# Design review: a nanobody against methylated-DNA-protein-cysteine S-methyltransferase

The target is methylated-DNA-protein-cysteine S-methyltransferase from Actinomycetes.

Target sequence: MTDTLETPSTPSTSTPGTSTPKDGVGLWTTVSTPDGAFTVVADTDGIILASGWTDTPEYLVALVHRDLRPHDLRGPAELGRTPELTTITEAVEAYYADDFGPAAAQPVVQRSGPFIEKAWAALRGVTAGTAVTYTELAERAGEPAAIRAAASACARNAAALFVPCHRVLRRDGSLGGFRYGLDIKRSLLDRETPDQEVPLPDAG

Starting nanobody: EVQLVESGGGLVQPGRSLTLSCAASGFDIIIYAMGWYRQAPGKQRELVAAIQYDEINYADSVKGRFTISRDNAKNSIYLQMNSLRPEDTALYYCAAYNVRRGTQYWGQGTQVTVSS

The two are predicted to dock like this:
């Protein structure tokens, strides 16, 4: 509704109160993983806006809420390298080396209504090696009866892996849905499953 | 402390039904492959039924007669055994399997005996 205005002052005066076309810059890069190409789109401060198993950054941008959506994408072809995203790409590499902490720590920004944002925040608390049901997610988001809205939060998640909607299952243990396909959801869950050590039975 | 505890075994006549239960403690079964195995006297342990997420598999010898199910709220799996035959006589074990790491965790077993 409000026009985007550029301030007459220099860009160094940090003007977060007015959105300009320059604030709409998205940096992107793609990482090769065992589950295929994984692309990240972030703002110029390195805050993740979107991510997923695709080689098409425009697909990811379309998932981002219009108030956060970049309109100018800059990737490896334009930049040679994307050093602003090195921490993020190292976190993806660490994840696939079974070190799940760096991905859990990456800053993410997503926008929607209050319930969906609470559901995304609750998802950040679901640690690797655990899972919740859609019902439990709704409860953690503050509306125990809002199971369909919790499923919608998972479907609308623009920042896959970093907001771990793959850790949400149906009550019967079935996978439910996943934007990037159930094979990838299974692969992520299997990777995260902890090993438990017990003695073998004598008769076995 | 990780445990799998089977129950529901017993002596039944051919053609009758039993339901086995396996309660897990110390870990959350929802992310594991869970299964039932059986071992008849003098035989090797064999898979009967397995469930992981949306996938269910049965041994050919039990298809159509046995049904595996899962109740994640109770952290348990079940085996509904219908149309029981004498060759179903075995010690039945619950197992959890970490698919990626190839490790298996076993219960102590529950005896099922099918005879007239």
């Amino acid at each position: 509704m409000t026009d985007t205005l550029e301030t007459p002052s220099t860009p160094s005066t940090s003007t977060p109160g007015t959105s300009t076309p320059k604030d709409g810059v998205g940096l992107w890069t793609t990482v090769s993983t065992p589950d295929g190409a994984f692309t990240v789109v972030a703002d110029t401060d390195g805050i993740i806006l979107a991510s997923g198993w695709t080689d098409t950054p425009e697909y990811l941008v379309a998932l981002v809420h219009r108030d956060l959506r970049p309109h100018d994408l800059r990737g490896p072809a334009e930049l040679g390298r994307t050093p602003e995203l090195t921490t993020i790409t190292e976190a993806v590499e660490a994840y696939y080396a079974d070190d799940f902490g760096p991905a859990a720590a990456q800053p993410v920004v997503q926008r929607s209504g209050p319930f969906i944002e609470k559901a995304w925040a609750a998802l950040r608390g679901v640690t690797a090696g655990t899972a919740v049901t859609y019902t439990e997610l709704a409860e953690r988001a503050g509306e125990p009866a809002a199971i369909r809205a919790a499923a919608s939060a998972c479907a609308r998640n623009a920042a896959a892996l970093f907001v771990p909607c793959h850790r949400v299952l149906r009550r019967d243990g079935s996978l439910g849905g996943f934007r990037y396909g159930l094979d990838i959801k299974r692969s992520l869950l299997d990777r995260e499953t902890p090993d438990q050590e017990v003695p073998l039975p004598d008769a076995g | 402390e990780v445990q799998l505890v089977e129950s529901g075994g017993g002596l039944v006549q051919p053609g009758r039904s039993l339901t086995l239960s396996c309660a897990a403690s110390g870990f959350d079964i929802i992310i594991y492959a869970m299964g039932w195995y059986r071992q008849a006297p003098g035989k090797q342990r064999e898979l009967v039924a397995a469930i992981q997420y949306d996938e269910i598999n049965y041994a050919d010898s039990v298809k159509g007669r046995f049904t595996i199910s899962r109740d994640n709220a109770k952290n348990s799996i079940y085996l509904q055994m219908n149309s029981l035959r004498p060759e179903d006589t075995a010690l039945y074990y619950c197992a959890a399997y970490n698919v990626r790491r190839g490790t298996q965790y076993w219960g102590q077993g529950t005896q099922v005996t099918v005879s007239s």

Every structure and every effect on binding described here comes from computation, not from laboratory measurement.

## Trial 1: I31→N

With I31→N in CDR1, the nanobody is predicted to bind worse than the starting design, which remains the template. I31 rests against target G129 and T193. N31 instead hydrogen-bonds to the backbone of target A131, and the binder shifts, its framework V2 leaving target Q196 and V198. The polar bond seems a poor trade for nonpolar packing.

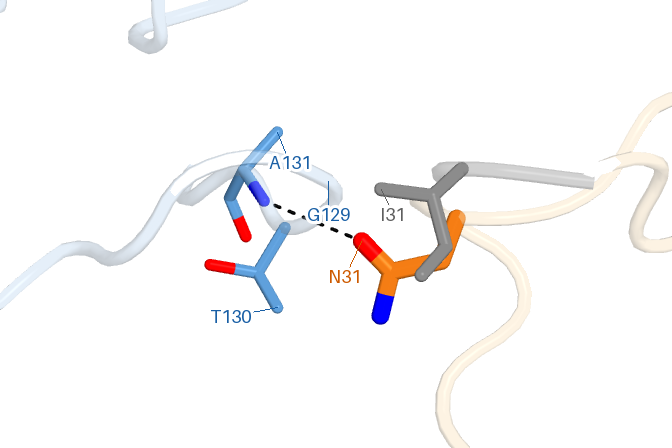
I31→N near target G129, T130 and A131, with the old binder laid onto the new pose, the old side chain gray, the new one orange and target residues blue. In every panel, a dashed line is a polar contact in that particular model; only those that persist from model to model count as bonds in the text.

## Trial 2: I30→N/I31→L

Predicted affinity rises sharply with I30→N/I31→L in CDR1, and this becomes the template. L31 keeps the contacts with target G129 and T193 and also reaches T130 and L189. Where I30 lay against target L169 and G173, N30 only grazes A131 and L169. Leucine branches farther from the backbone than isoleucine and may fit this patch better, although the two swaps share the credit.

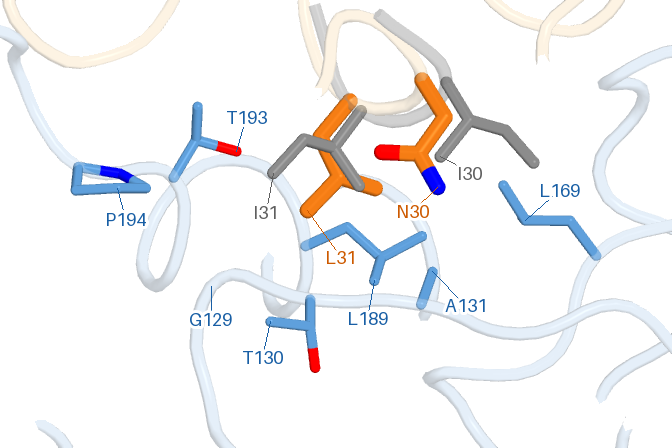
I30→N/I31→L among target G129, T130, A131, L169, L189 and T193.

## Trial 3: R100→E

The CDR3 swap R100→E greatly reduces predicted binding and is dropped. R100 forms a salt bridge with target D98 and lies along D190 and R191, despite sharing the latter's charge. The variant cannot be placed reliably, so its contacts are unknown. A plausible cause is repulsion between glutamate and the target's acidic D98 and D190.

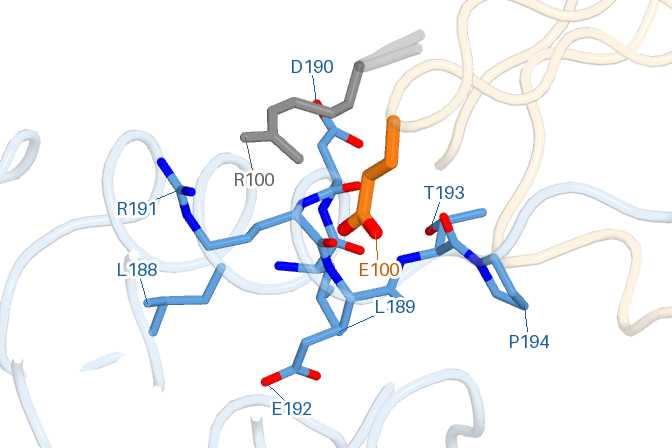
R100→E laid onto the earlier design's pose, near target L189, D190, R191 and E192.

## Trial 4: Y97→K

With Y97→K in CDR3, the design is predicted to bind better and takes over as the template. Neither side chain touches the target consistently, so the effect is probably indirect. Elsewhere, binder Y53 regains a hydrogen bond to target D190 that disappeared in trial 2, and framework R70 meets target G173 and bonds to the backbone of D172. The contacts do not show how lysine brings this about.

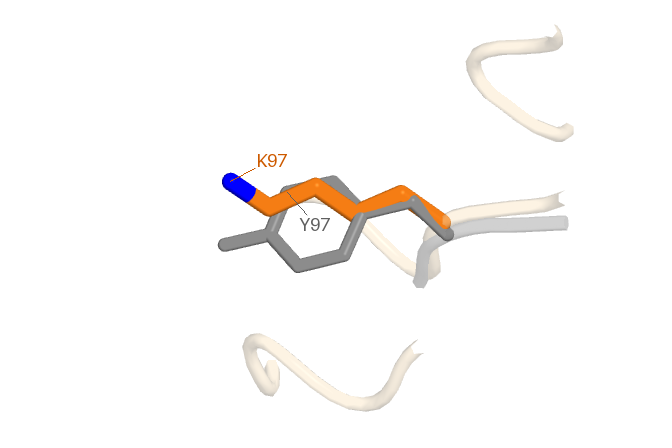
Y97→K, with no target residue close enough to draw.

## Trial 5: N98→L/T103→R

Predicted affinity falls steeply with the CDR3 pair N98→L/T103→R, so the template stands. Binder N98 hydrogen-bonds to the backbone of target T193 and P194, and both it and binder T103 bond to target D195. Neither replacement finds a lasting contact, and the pose shifts. Leucine's side chain cannot make these bonds, and arginine may be too long despite its suitable charge; either could be responsible.

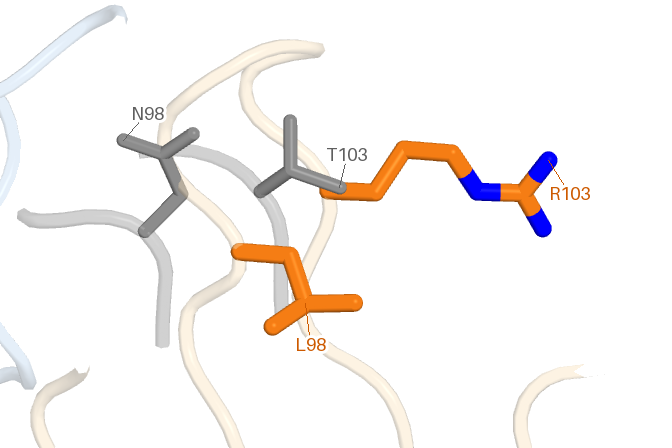
N98→L/T103→R, with the old binder laid onto the new pose and no target residue near enough to show.

## Trial 6: N30→F/Y32→T

The CDR1 variant N30→F/Y32→T is predicted to bind far worse and is set aside. F30 packs against target A131, L169 and G173, more fully than N30 does. However, T32 loses the tyrosine's packing against target T193 and its hydrogen bonds to Q196 and the P194 backbone. Binder L31 also trades target G129 and L189 for A131 and L169. Threonine is probably too short here, though its effect is not isolated.

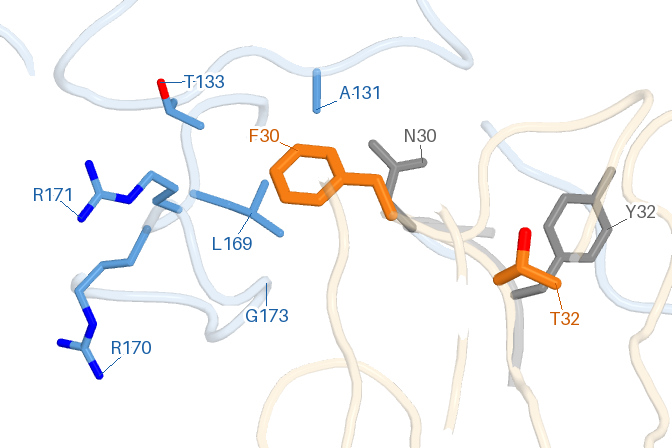
N30→F/Y32→T near target A131, L169 and G173, with the old binder laid onto the new pose.

## Trial 7: L31→I/K97→Y

Restoring two starting residues with L31→I/K97→Y reduces predicted binding, and the template keeps L31 and K97. I31 still meets target G129 and T193 but misses T130 and L189. Binder position 97 again has no stable partner, while binder Y53 loses its bond to target D190. The smaller footprint of isoleucine may matter, but undoing trial 4 could also explain the decline.

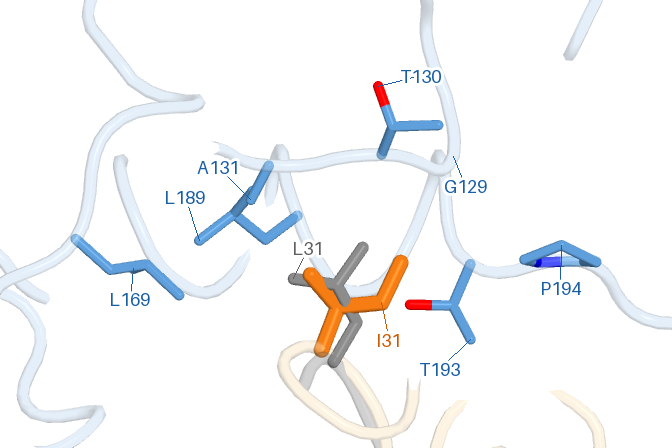
L31→I beside target G129, T130, L189 and T193.

## Trial 8: F27→P/R101→Y

Combining F27→P in CDR1 with R101→Y in CDR3 makes predicted affinity fall sharply, and neither is kept. F27 leans on target Q196 and R101 on target D195, whereas their replacements hold no regular contact. The pose shifts, and a new salt bridge from framework D71 to target R171 does not compensate. Proline may distort CDR1, or the loss of positive charge near target D195 may be costly.

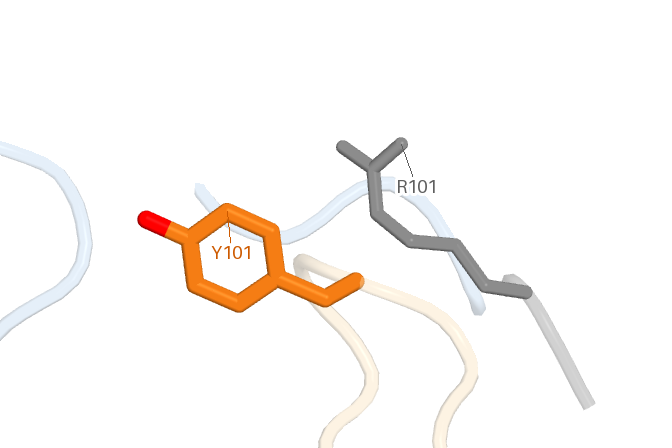
R101→Y, with the old binder laid onto the new pose and no target residue within drawing distance.

## Trial 9: D54→V/N98→L

Predicted binding is much reduced by D54→V/N98→L, in CDR2 and CDR3, leaving the template as it is. Binder D54 sits against target S174 and hydrogen-bonds to the L175 backbone, while binder N98 bonds to target T193, P194 and D195. No dependable pose emerges for the variant. Both swaps remove hydrogen-bonding groups, a likely cause. N98→L also features in trial 5, which casts suspicion on it without isolating it.

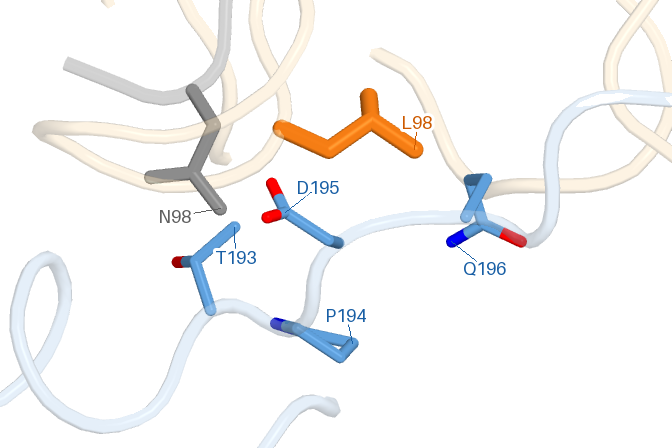
N98→L laid onto the earlier design's pose, beside target T193, P194, D195 and Q196.

## Trial 10: F27→L

F27→L in CDR1 leaves predicted binding essentially unchanged, and the template retains F27. Leucine gives up the ring's contact with target Q196, and binder Y32 loses its bond to the same residue. Binder L31 loses some packing, but it and framework N72 gain hydrogen bonds to target T193 and R171, respectively. The aromatic ring therefore appears dispensable.

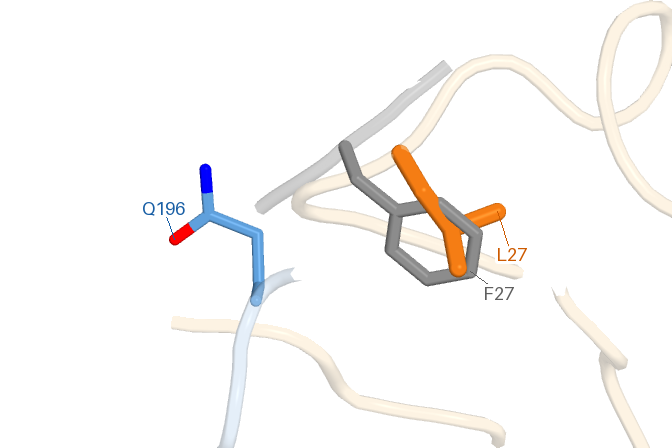
F27→L next to target Q196.

## Trial 11: R100→Y

Predicted affinity holds about level with R100→Y in CDR3, which is not carried forward. Tyrosine replaces the salt bridge to target D98 with hydrogen bonds to D98 and R191, and packs against both and D190. It also removes the positive charge beside target R191. Together with trial 3, this suggests that a large, hydrogen-bonding side chain serves here even without a charge, whereas an acid does not.

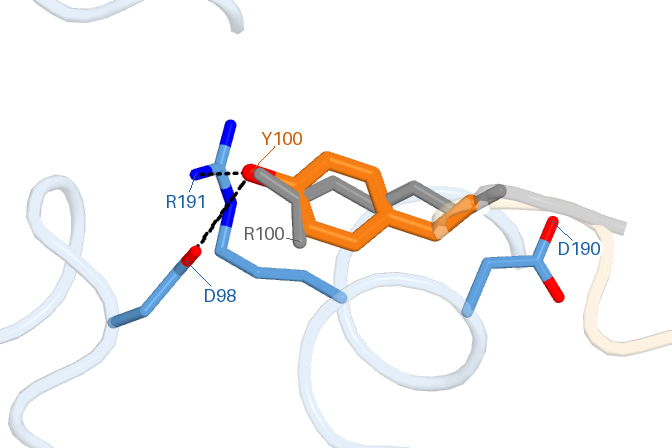
R100→Y with target D98, D190 and R191.

## Trial 12: T103→N

The CDR3 variant T103→N is predicted to bind about as well as the template, so T103 stays. Both small polar side chains hydrogen-bond to target D195, which probably makes them interchangeable. Binder R101 gains a salt bridge to that same aspartate, with no evident net benefit.

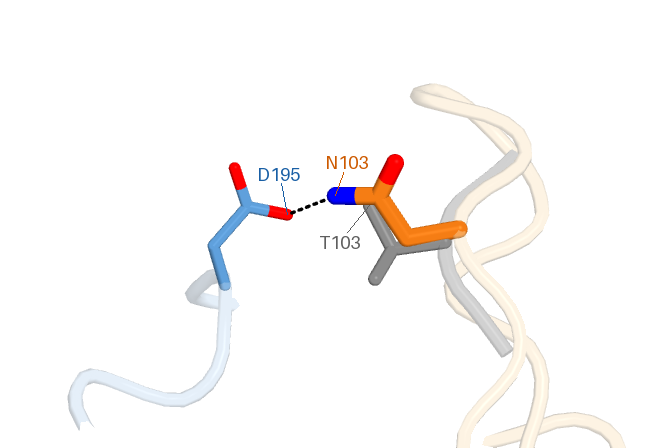
T103→N beside target D195.

## Trial 13: L31→T/Y53→H

With L31→T/Y53→H, in CDR1 and CDR2, predicted affinity falls a long way and the pair is discarded. In the template, L31 and Y53 both press against target L189, and Y53 also covers target L175 and R186 and bonds to D190. The variant's placement is too uncertain to read contacts from. Smaller, more polar side chains probably cover this leucine-rich surface poorly, though their separate costs are unknown.

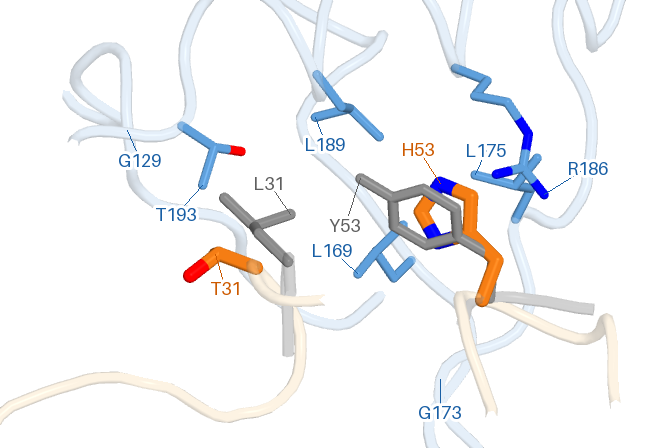
L31→T/Y53→H laid onto the earlier design's pose, near target G129, L175, R186, L189 and T193.

## Trial 14: Q104→A/Y105→T

Predicted binding is improved by Q104→A/Y105→T at the end of CDR3, and both swaps enter the template. Q104 has no persistent contact, but A104 makes a backbone-to-backbone hydrogen bond with target V198. T105 packs against that valine, replacing the tyrosine's contacts with target Q196. Framework R45 also reaches target L200. The smaller side chains may together let the target's C-terminal stretch lie closer. Binder Y53 loses its bond to target D190, as in trial 2, so that bond seems optional.

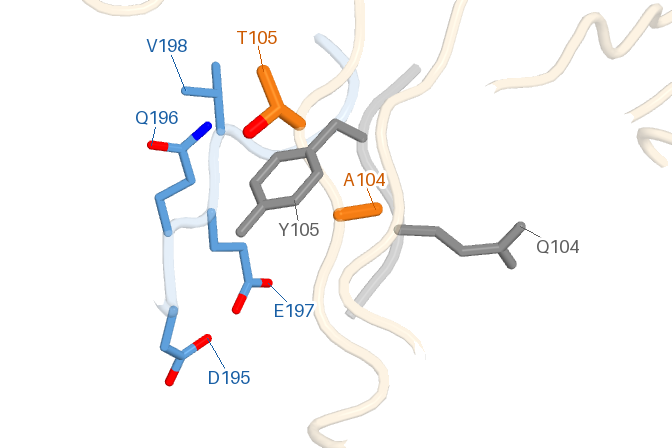
Q104→A/Y105→T along target D195, Q196, E197 and V198.

## Trial 15: R100→N/R101→Y

The CDR3 pair R100→N/R101→Y is predicted to bind far worse and is not adopted. In the current template, both arginines form salt bridges with target D98; R100 also lies against target D190 and R191, and R101 against D195. The variant has no trustworthy pose. Removing both positive charges from this acidic area is a likely cause, and asparagine may lack the reach that tyrosine has at position 100.

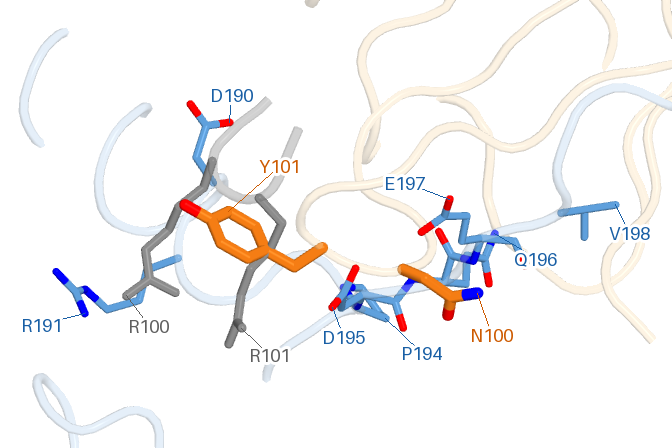
R100→N/R101→Y laid onto the earlier design's pose, near target D190, R191, P194 and D195.

## Trial 16: F27→D/N98→R

F27→D/N98→R, in CDR1 and CDR3, strongly reduces predicted binding, and the template is retained. D27 loses the contact with target Q196. Binder R98 bonds to the backbone of target G129 instead of T193 and P194, and the nanobody adopts a different pose. Arginine may not fit where asparagine does, though the new charge at binder position 27 could also contribute.

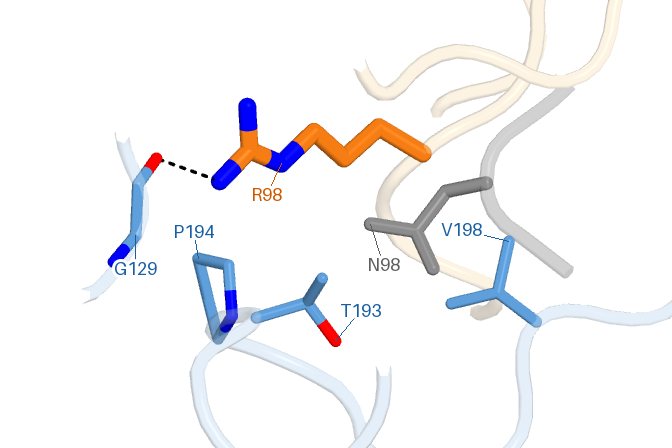
N98→R with target G129, T193, P194 and V198, the old binder laid onto the new pose.

## Trial 17: F27→Y/L31→E

Predicted affinity falls heavily with F27→Y/L31→E in CDR1, and both swaps are left out. The template's F27 touches target Q196, and its L31 nestles among target G129, T130, L189 and T193. The variant cannot be positioned with confidence. Adding a hydroxyl is the milder change, so a charge in the leucine's packing site is the likelier, though unproven, cause.

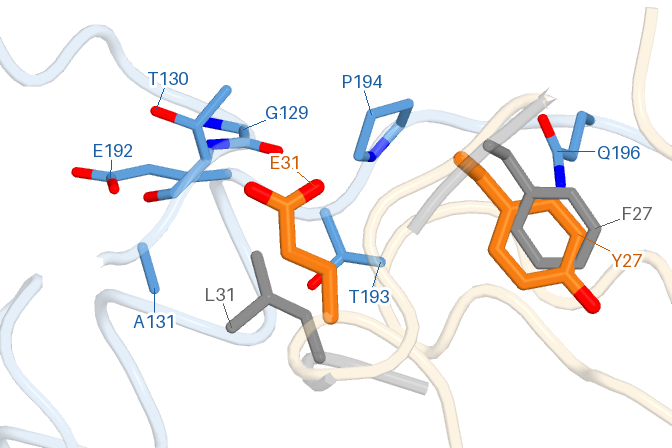
F27→Y/L31→E laid onto the earlier design's pose, near target G129, T130, E192, T193 and Q196.

## The final design: I30→N/I31→L/Y97→K/Q104→A/Y105→T

The template from trial 14 is the best design overall and is predicted to bind far better than the start, with a confidently modelled interface.

Final nanobody: EVQLVESGGGLVQPGRSLTLSCAASGFDINLYAMGWYRQAPGKQRELVAAIQYDEINYADSVKGRFTISRDNAKNSIYLQMNSLRPEDTALYYCAAKNVRRGTATWGQGTQVTVSS

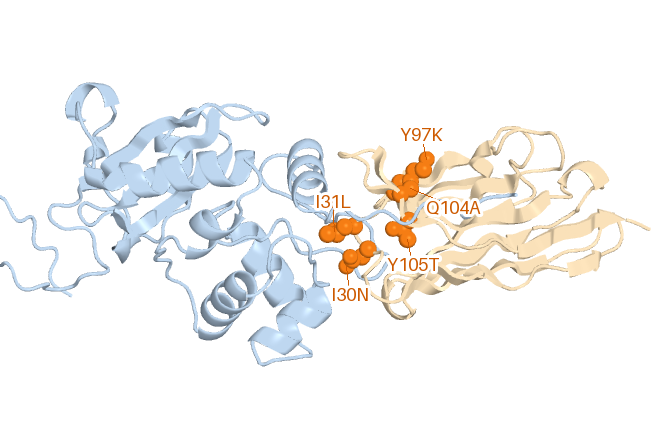
The whole final complex, with the target pale blue, the binder pale orange and side chains that differ from the start as orange spheres.

## What this target wants from a binder

The predictions favor hydrophobic cover around target L169, L175, L189 and T193, supplied mainly by binder L31, Y32 and Y53. Polar CDR2 residues border it: Q52 and E55 engage target R186, and D54 bonds to the target's L175 backbone. Binder Q52 and E55 are never varied, so their importance is untested.

Along target T193 to P201, the models favor compact CDR3 residues: N98 for bonds to the target backbone, threonine or asparagine at 103 for target D195, and the A104/T105 pair at target V198. Framework R45, Y93, W106 and Q108 extend this contact. Near target D98, binder position 100 accepts arginine or tyrosine, with R101 best kept beside it. Lysine is preferred to tyrosine at binder position 97, apparently indirectly, and position 27 accepts phenylalanine or leucine.

Single swaps argue against asparagine at binder position 31 and glutamate at 100. Paired swaps suggest, less certainly, avoiding other polar residues at 31, smaller ones at 32 and 53, valine at 54, leucine or arginine at 98, tyrosine at 101, arginine at 103, and proline or aspartate at 27.